The binder covered a helical face of a four-helix bundle copper-binding protein from Chitinophagaceae. On this surface, tryptophan, leucine and methionine side chains lay among acidic residues, with a lysine at one end. All structures and outcomes described here were computed, and none was measured in an experiment.

Target sequence: MTALAPSAQACLEAWINCENLLAEISLRQPGYAHSLEKTLDDCALMCMETWQAIKSNDPNTRNMMLLCIGLCEECADACNRYNDPFFSQCARACRKCANRMADVSLQSVLLQ

Starting binder, an 85-residue miniprotein: MDENALKQLMKLPHNILSKIPKEEAKAIIKPVEYIVANEDQEEVNKTANELLEFFSKVDTEDPVQKHVAKFMLRFIRALKVLKSE

The two are predicted to dock like this:
Amino acid sequence: MTALAPSAQACLEAWINCENLLAEISLRQPGYAHSLEKTLDDCALMCMETWQAIKSNDPNTRNMMLLCIGLCEECADACNRYNDPFFSQCARACRKCANRMADVSLQSVLLQ
Amino acid sequence: MDENALKQLMKLPHNILSKIPKEEAKAIIKPVEYIVANEDQEEVNKTANELLEFFSKVDTEDPVQKHVAKFMLRFIRALKVLKSE
Repeated sequence: MTALAPSAQACLEAWINCENLLAEISLRQPGYAHSLEKTLDDCALMCMETWQAIKSNDPNTRNMMLLCIGLCEECADACNRYNDPFFSQCARACRKCANRMADVSLQSVLLQ
Repeated sequence: MDENALKQLMKLPHNILSKIPKEEAKAIIKPVEYIVANEDQEEVNKTANELLEFFSKVDTEDPVQKHVAKFMLRFIRALKVLKSE
């Protein structure tokens, strides 16, 4: 529970950044947008659900964290293809989330 | 309840709903504020579930309305978690 607090916070921040970027791009014409929107949408959902699982002590939390790492890394890579600080902010939040999830997942294995 | 998480989460509807007509935004934010303020867990759950039902049935080609519905489903689920702590 408390060992997962930094991961929960990073997940919350990644989710928030994905939602804010989604709001920014969904209101513009979508010429760039279909694969990026899908990536952000999938990442937002996974981050929100992983955050929820951590907060509720869901037995599936570790598996969700592992999936969240992958989606966050994909999202960060997608955002980094744009030379724009708003996208870079989202990429950093997603990368931080993936790193915190990876650290905790390894730590959880070692402590069991 | 995690007050810091609630504070961070409540910034999201302000940003996202500012992009839709004010009457629609008000109709969405009013029940959200009711959930935040209410201490009766049964009323909180009832209101949250009604919102989840509403947004789960949204079927639209409008990208803004589609995004708002997806966001609201994620947001209300998260708010329920915070209120249940």

The binder met the target mainly through its helices 1 and 4. In each round, a script made one or two swaps in the reference, meaning the best design so far, which was initially the starting binder.

## Round 1: Gln8Phe

With Gln8Phe, the binder was predicted to rank far below the reference. Gln8, in helix 1, had hydrogen-bonded to the target's Gln9. Phenylalanine cannot make that bond, and lay against target Leu12, Glu13 and Ile16 instead. The binder's Leu9 also lost target Leu12, suggesting that the ring disturbed its neighbour's fit.

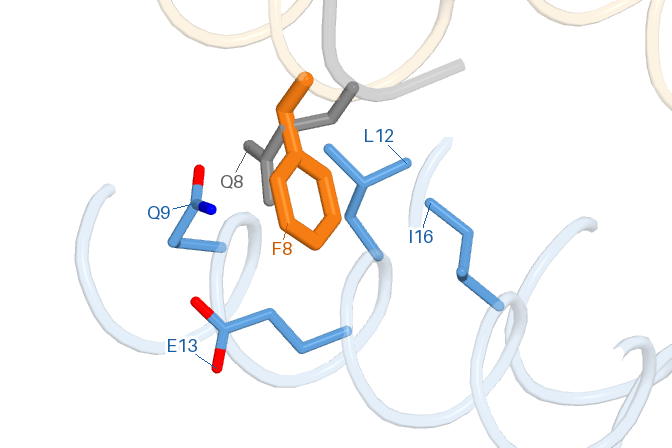
Gln8Phe, with the old side chain in gray, the new one in orange, and target Gln9, Leu12, Glu13 and Ile16 in blue. The close-ups each come from a single predicted structure, whose polar contacts are dashed; the text goes by what most predictions agree on, which may be fewer bonds.

## Round 2: Ile16Met

The binder was altered by Ile16Met, which loosened its predicted grip. In helix 1, the isoleucine had only grazed target Glu19 and Ala23, whereas the longer methionine packed against them. However, binder Leu9 lost target Leu12 and binder Val64 lost target Leu27, which may have outweighed the gain.

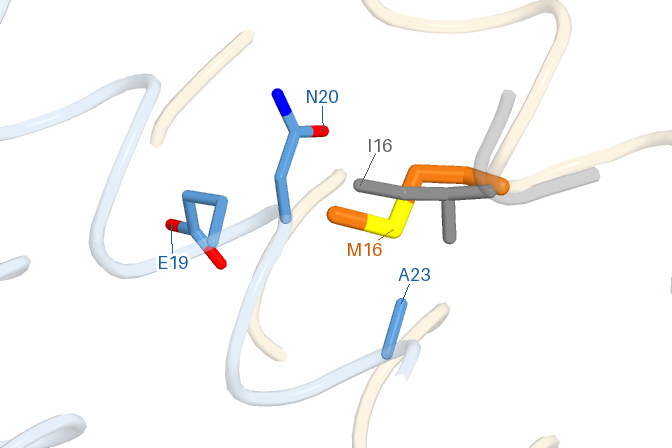
Ile16Met beside target Glu19, Asn20 and Ala23.

## Round 3: Phe71Met

When Phe71Met was introduced, the computed verdict for binding was impairment. Both side chains rested on target Glu19 from helix 4. Contacts shifted around them, and the losses included the hydrogen bond from binder Gln8 to target Gln9. A rigid ring may have braced the interface better than flexible methionine.

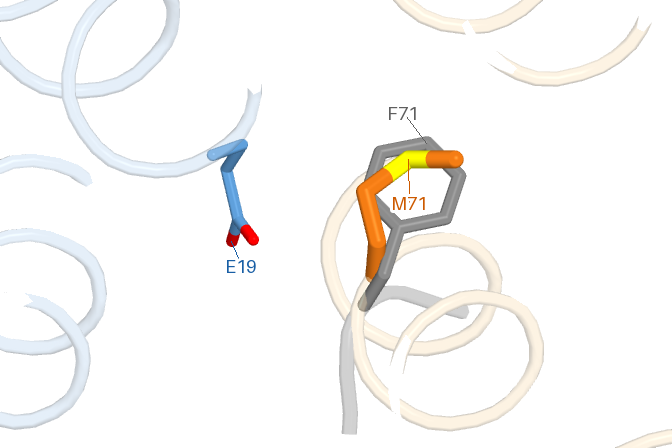
Phe71Met beside target Glu19.

## Round 4: Phe75Val

For Phe75Val, the model expected binding to fall. This helix 4 position only brushed target Trp15, before and after. Yet binder Val64, Arg77 and Val81 lost their packing on target Leu27, Met48 and Lys55, respectively. The large ring perhaps supported the placement of the whole helix.

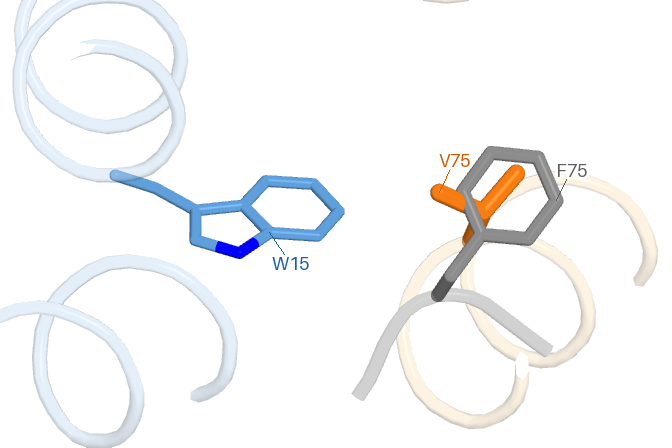
Phe75Val near target Trp15.

## Round 5: His67Gly + Phe71Arg

The His67Gly + Phe71Arg mutant was predicted to bind far less avidly than the reference. In helix 4, glycine gave up the histidine's packing on target Leu22 and Ala23, while arginine replaced the ring's contact with target Glu19 by a salt bridge. Binder Lys19 and Val64 both lost target Leu27. The new charge pair apparently could not offset the lost packing, though neither swap was tested alone.

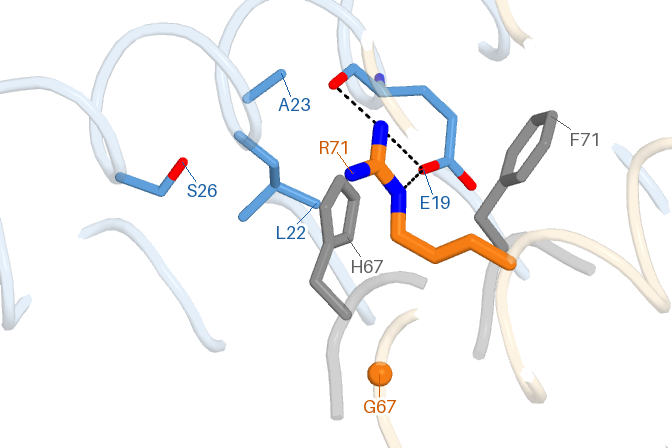
His67Gly + Phe71Arg with target Glu19, Leu22, Ala23 and Ser26.

## Round 6: Gln65Lys + Ser84Ala

With Gln65Lys + Ser84Ala, the binder likely ranked above the reference in the model. Neither helix 4 position held a lasting contact with the target, before or after, and binder Val81 lost target Lys55, so the contacts did not explain the gain. Alanine generally favors helices more than serine does, but the credit could not be divided. This design became the reference.

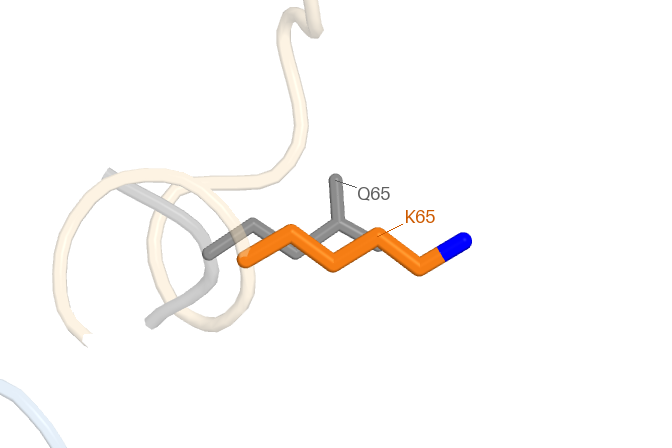
Gln65Lys, with no target residue near enough to be drawn.

## Round 7: Lys11Glu + Asn38Gln

The swaps Lys11Glu + Asn38Gln left the predicted grip about as it was. Position 11 in helix 1 and position 38 in a loop had no persistent target contact in either form, which may explain why even a charge reversal was tolerated. The reference stayed unchanged.

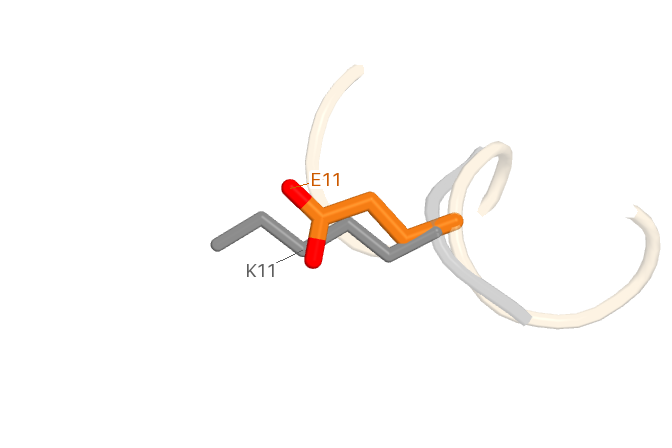
Lys11Glu, with no target residue in drawing range.

## Round 8: Leu9Phe + Leu82Phe

When Leu9Phe + Leu82Phe was introduced, the computed result was severe impairment. In helix 1, Leu9 had packed against target Leu12 and Trp15, and phenylalanine kept only Trp15. Position 82, in helix 4, stayed on target Trp51. Binder Asp2 lost its salt bridge to target Lys55, and binder Gln8 its hydrogen bond to target Gln9. Together, the rings may have been too bulky for the space beside the tryptophans.

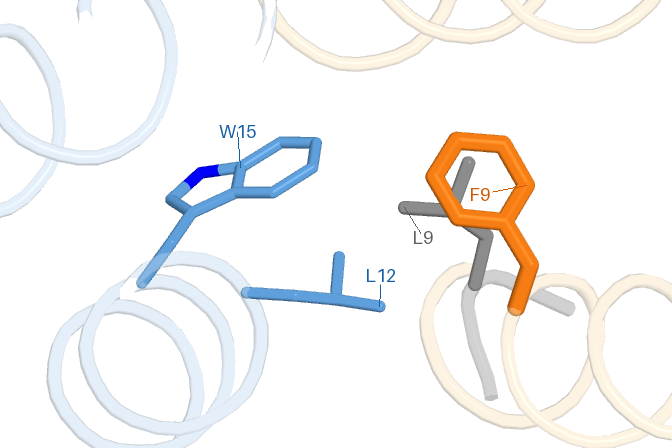
Leu9Phe beside target Leu12 and Trp15.

## Round 9: Lys70His + Arg74Asn

For Lys70His + Arg74Asn, the model expected binding to fall sharply. From helix 4, Lys70 had formed a salt bridge with target Asp41. Arg74 had paired with target Glu19 and Asp41 while lying along Ala44, Leu45 and Met48. The mutant could not be placed reliably on the target, so its contacts were unknown. Losing long, positive side chains over an acidic patch was a plausible cause.

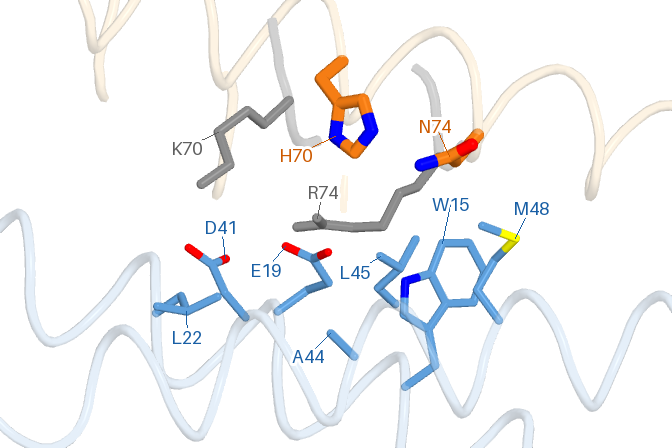
Lys70His + Arg74Asn with target Trp15, Glu19, Leu22, Asp41, Ala44, Leu45 and Met48.

## Round 10: Lys70Arg + Phe75Glu

The Lys70Arg + Phe75Glu mutant was expected to bind much less avidly than the reference. Arginine preserved the salt bridge to target Asp41, and glutamate, like the ring before it, only skimmed target Trp15. Further back along helix 4, Val64 and His67 lost target Leu27. Round 4 made the loss of Phe75 the likelier cause, although Lys70Arg was not tested separately.

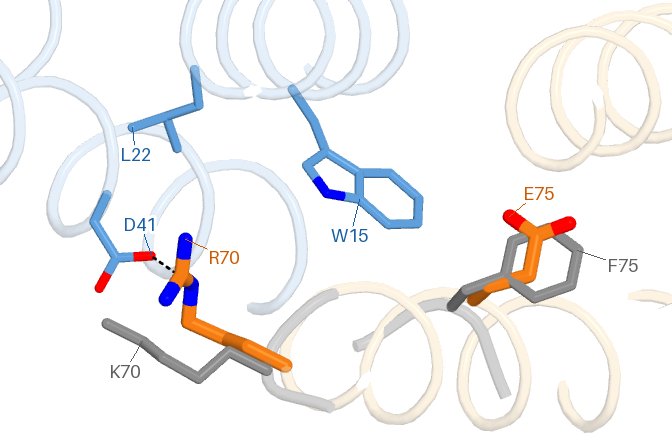
Lys70Arg + Phe75Glu with target Trp15, Leu22 and Asp41.

## Round 11: Glu85Trp

With Glu85Trp, the predicted binding ranked well below that of the reference. Glu85, at the binder's C-terminal tip, had formed a salt bridge with target Lys55. Tryptophan removed the side-chain charge and found no stable contact in return, suggesting that this position needed an acid more than a large hydrophobic surface.

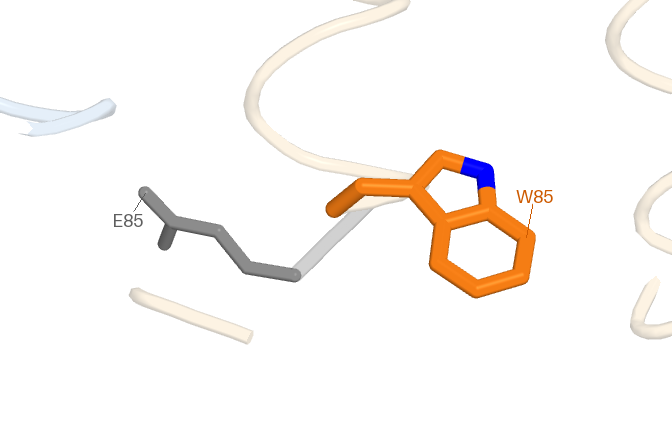
Glu85Trp, with the old binder laid onto the new pose and no target residue near enough to be drawn.

## Round 12: Asn4Gln + Phe75Val

The binder was altered by Asn4Gln + Phe75Val, and its modelled grip loosened greatly. Position 4, in helix 1, remained at the fringe of target Gln9, and position 75 at that of target Trp15. Binder Leu12 lost target Glu19, binder His67 lost target Leu27, and binder Asn15 no longer hydrogen-bonded to target Asn20. This agreed with a supporting role for Phe75, while the share of Asn4Gln remained unresolved.

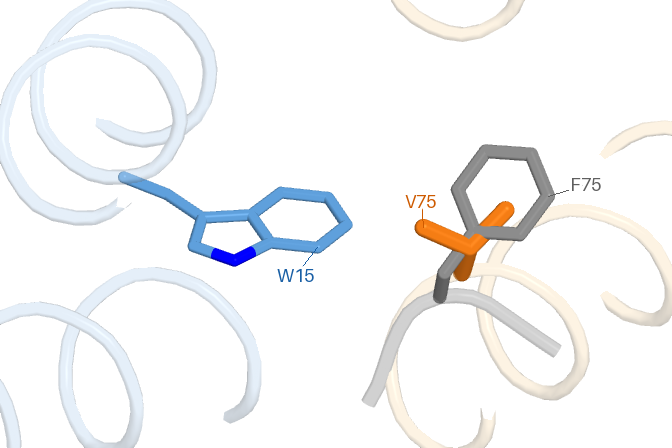
Phe75Val near target Trp15.

## Round 13: Val68Ala

When Val68Ala was introduced, the computed verdict was improvement. Neither residue at this helix 4 position held on to the target, but the surrounding contacts moved. Binder Leu9 reached target Trp51, binder Lys19 reached target Ala23, and binder Val64 reached target Ser26. Meanwhile, binder His67 and Val81 lost target Leu27 and Trp51, respectively. Alanine is smaller than valine and better suited to a helix, and may have let the helices settle more favorably. This design became the reference.

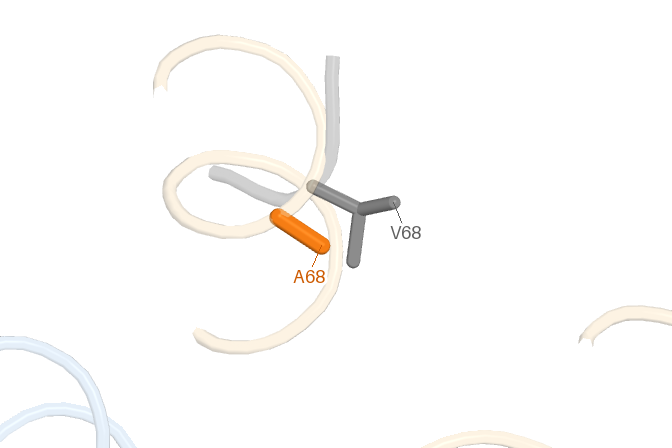
Val68Ala, with no target residue close enough to appear.

## Round 14: Glu53Asp

For Glu53Asp, the model expected binding to hold roughly steady. The swap shortened a side chain in helix 3 while keeping its charge, and neither version engaged the target consistently. It was not carried forward.

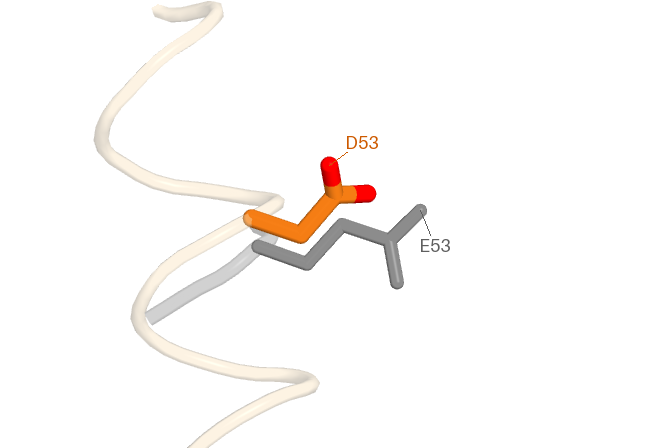
Glu53Asp, with no target residue in drawing range.

## Round 15: Phe71Tyr + Ala78Val

The Phe71Tyr + Ala78Val mutant was predicted to bind far less avidly than the reference. Both helix 4 residues touched more of the target: tyrosine added Leu22 to Glu19, and valine added Met48 to Trp15 and Trp51. In helix 1, however, Gln8 lost its hydrogen bond to target Gln9, and Leu9 lost target Leu12 and Trp51. The added bulk may have pushed that helix aside, though either swap could have been responsible.

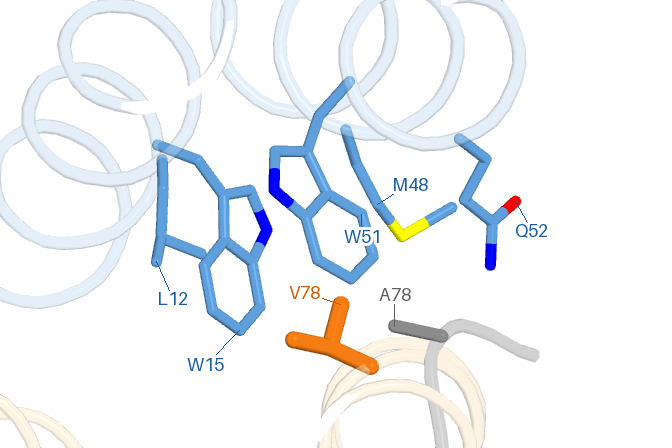
Ala78Val among target Leu12, Trp15, Met48, Trp51 and Gln52.

## Round 16: Glu3Lys + Asn38Gln

With Glu3Lys + Asn38Gln, the binder was predicted to rank alongside the reference. Neither the charge reversal early in helix 1 nor the longer amide in the loop made or broke a sustained target contact. The swaps were not kept.

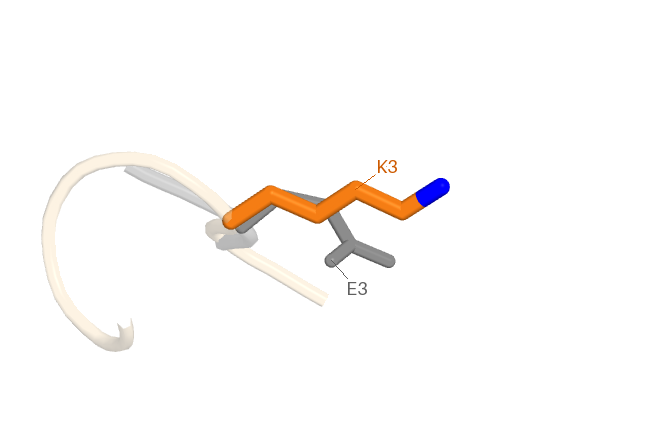
Glu3Lys, with no target residue near enough to be drawn.

## Round 17: Asn38Gln

Asn38Gln alone left the computed grip essentially unchanged. The loop residue again formed no regular contact with the target. Its neutrality suggested that it had not masked an effect of Glu3Lys in the previous round. The reference was retained.

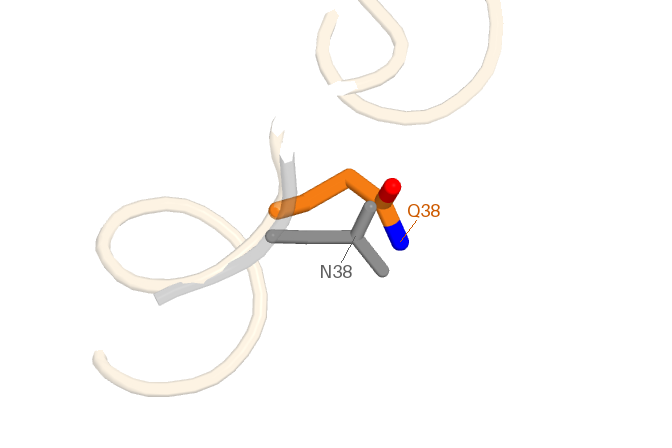
Asn38Gln, with no target residue close enough to appear.

## Round 18: Lys11Glu + Asn38Gln

When Lys11Glu + Asn38Gln was introduced again, now on the reference carrying Ala68, the predicted verdict was no appreciable change. Neither position gained a target contact. Binder Ile16 came to rest on target Glu19, without evident benefit, and the swaps were not adopted.

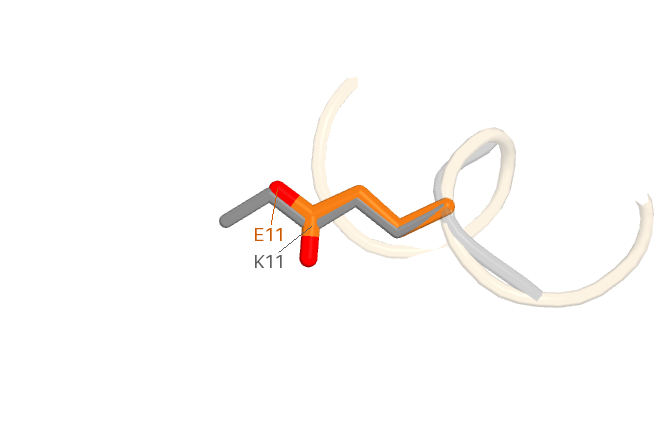
Lys11Glu, with no target residue in drawing range.

## Final design

The best design was that of round 13, carrying Gln65Lys + Val68Ala + Ser84Ala. Its predicted binding ranked far above that of the starting binder, and its interface was modelled with confidence.

Final sequence: MDENALKQLMKLPHNILSKIPKEEAKAIIKPVEYIVANEDQEEVNKTANELLEFFSKVDTEDPVKKHAAKFMLRFIRALKVLKAE

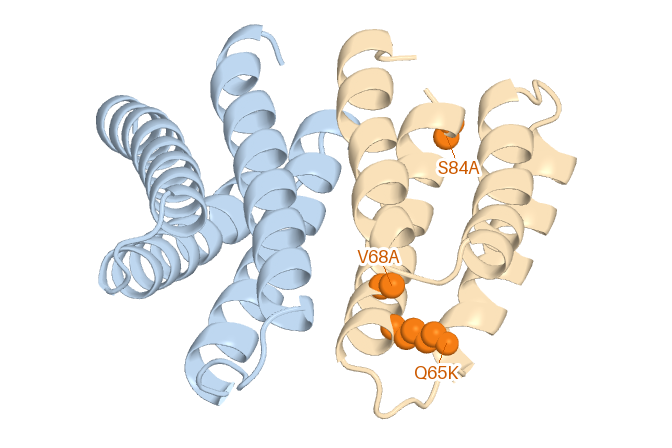
The final complex, with the target in pale blue, the binder in pale orange, and the side chains that differ from the start as orange spheres.

## What the predictions favored

The predictions favored long, positive side chains at binder positions 70 and 74, facing the target's acidic patch. Lys70 paired with target Asp41, while Arg74 bridged Glu19 and Asp41 and packed on the hydrophobic residues nearby. Binder Arg77 paired with target Glu49, and the acidic Asp2 and Glu85 met target Lys55, although of these only Glu85 was varied.

Around target Trp15 and Trp51, the preferred side chains were modest and nonpolar: binder Leu9, Ala78 and Leu82. Polar Gln8 suited target Gln9, His67 covered target Leu22 and Ala23, and binder Lys19 and Val64 lay on target Leu27. Phenylalanine was favored at position 71, over target Glu19, and at position 75, despite its slight direct contact.

The changes to avoid were added bulk at the interface, removal of the tested salt bridges, and replacement of Phe75. New contacts were a poor guide on their own, since several swaps gained them locally while others were lost elsewhere. The predicted gains came from helix 4 positions with no lasting target contact, where the swaps left the interface side chains themselves in place.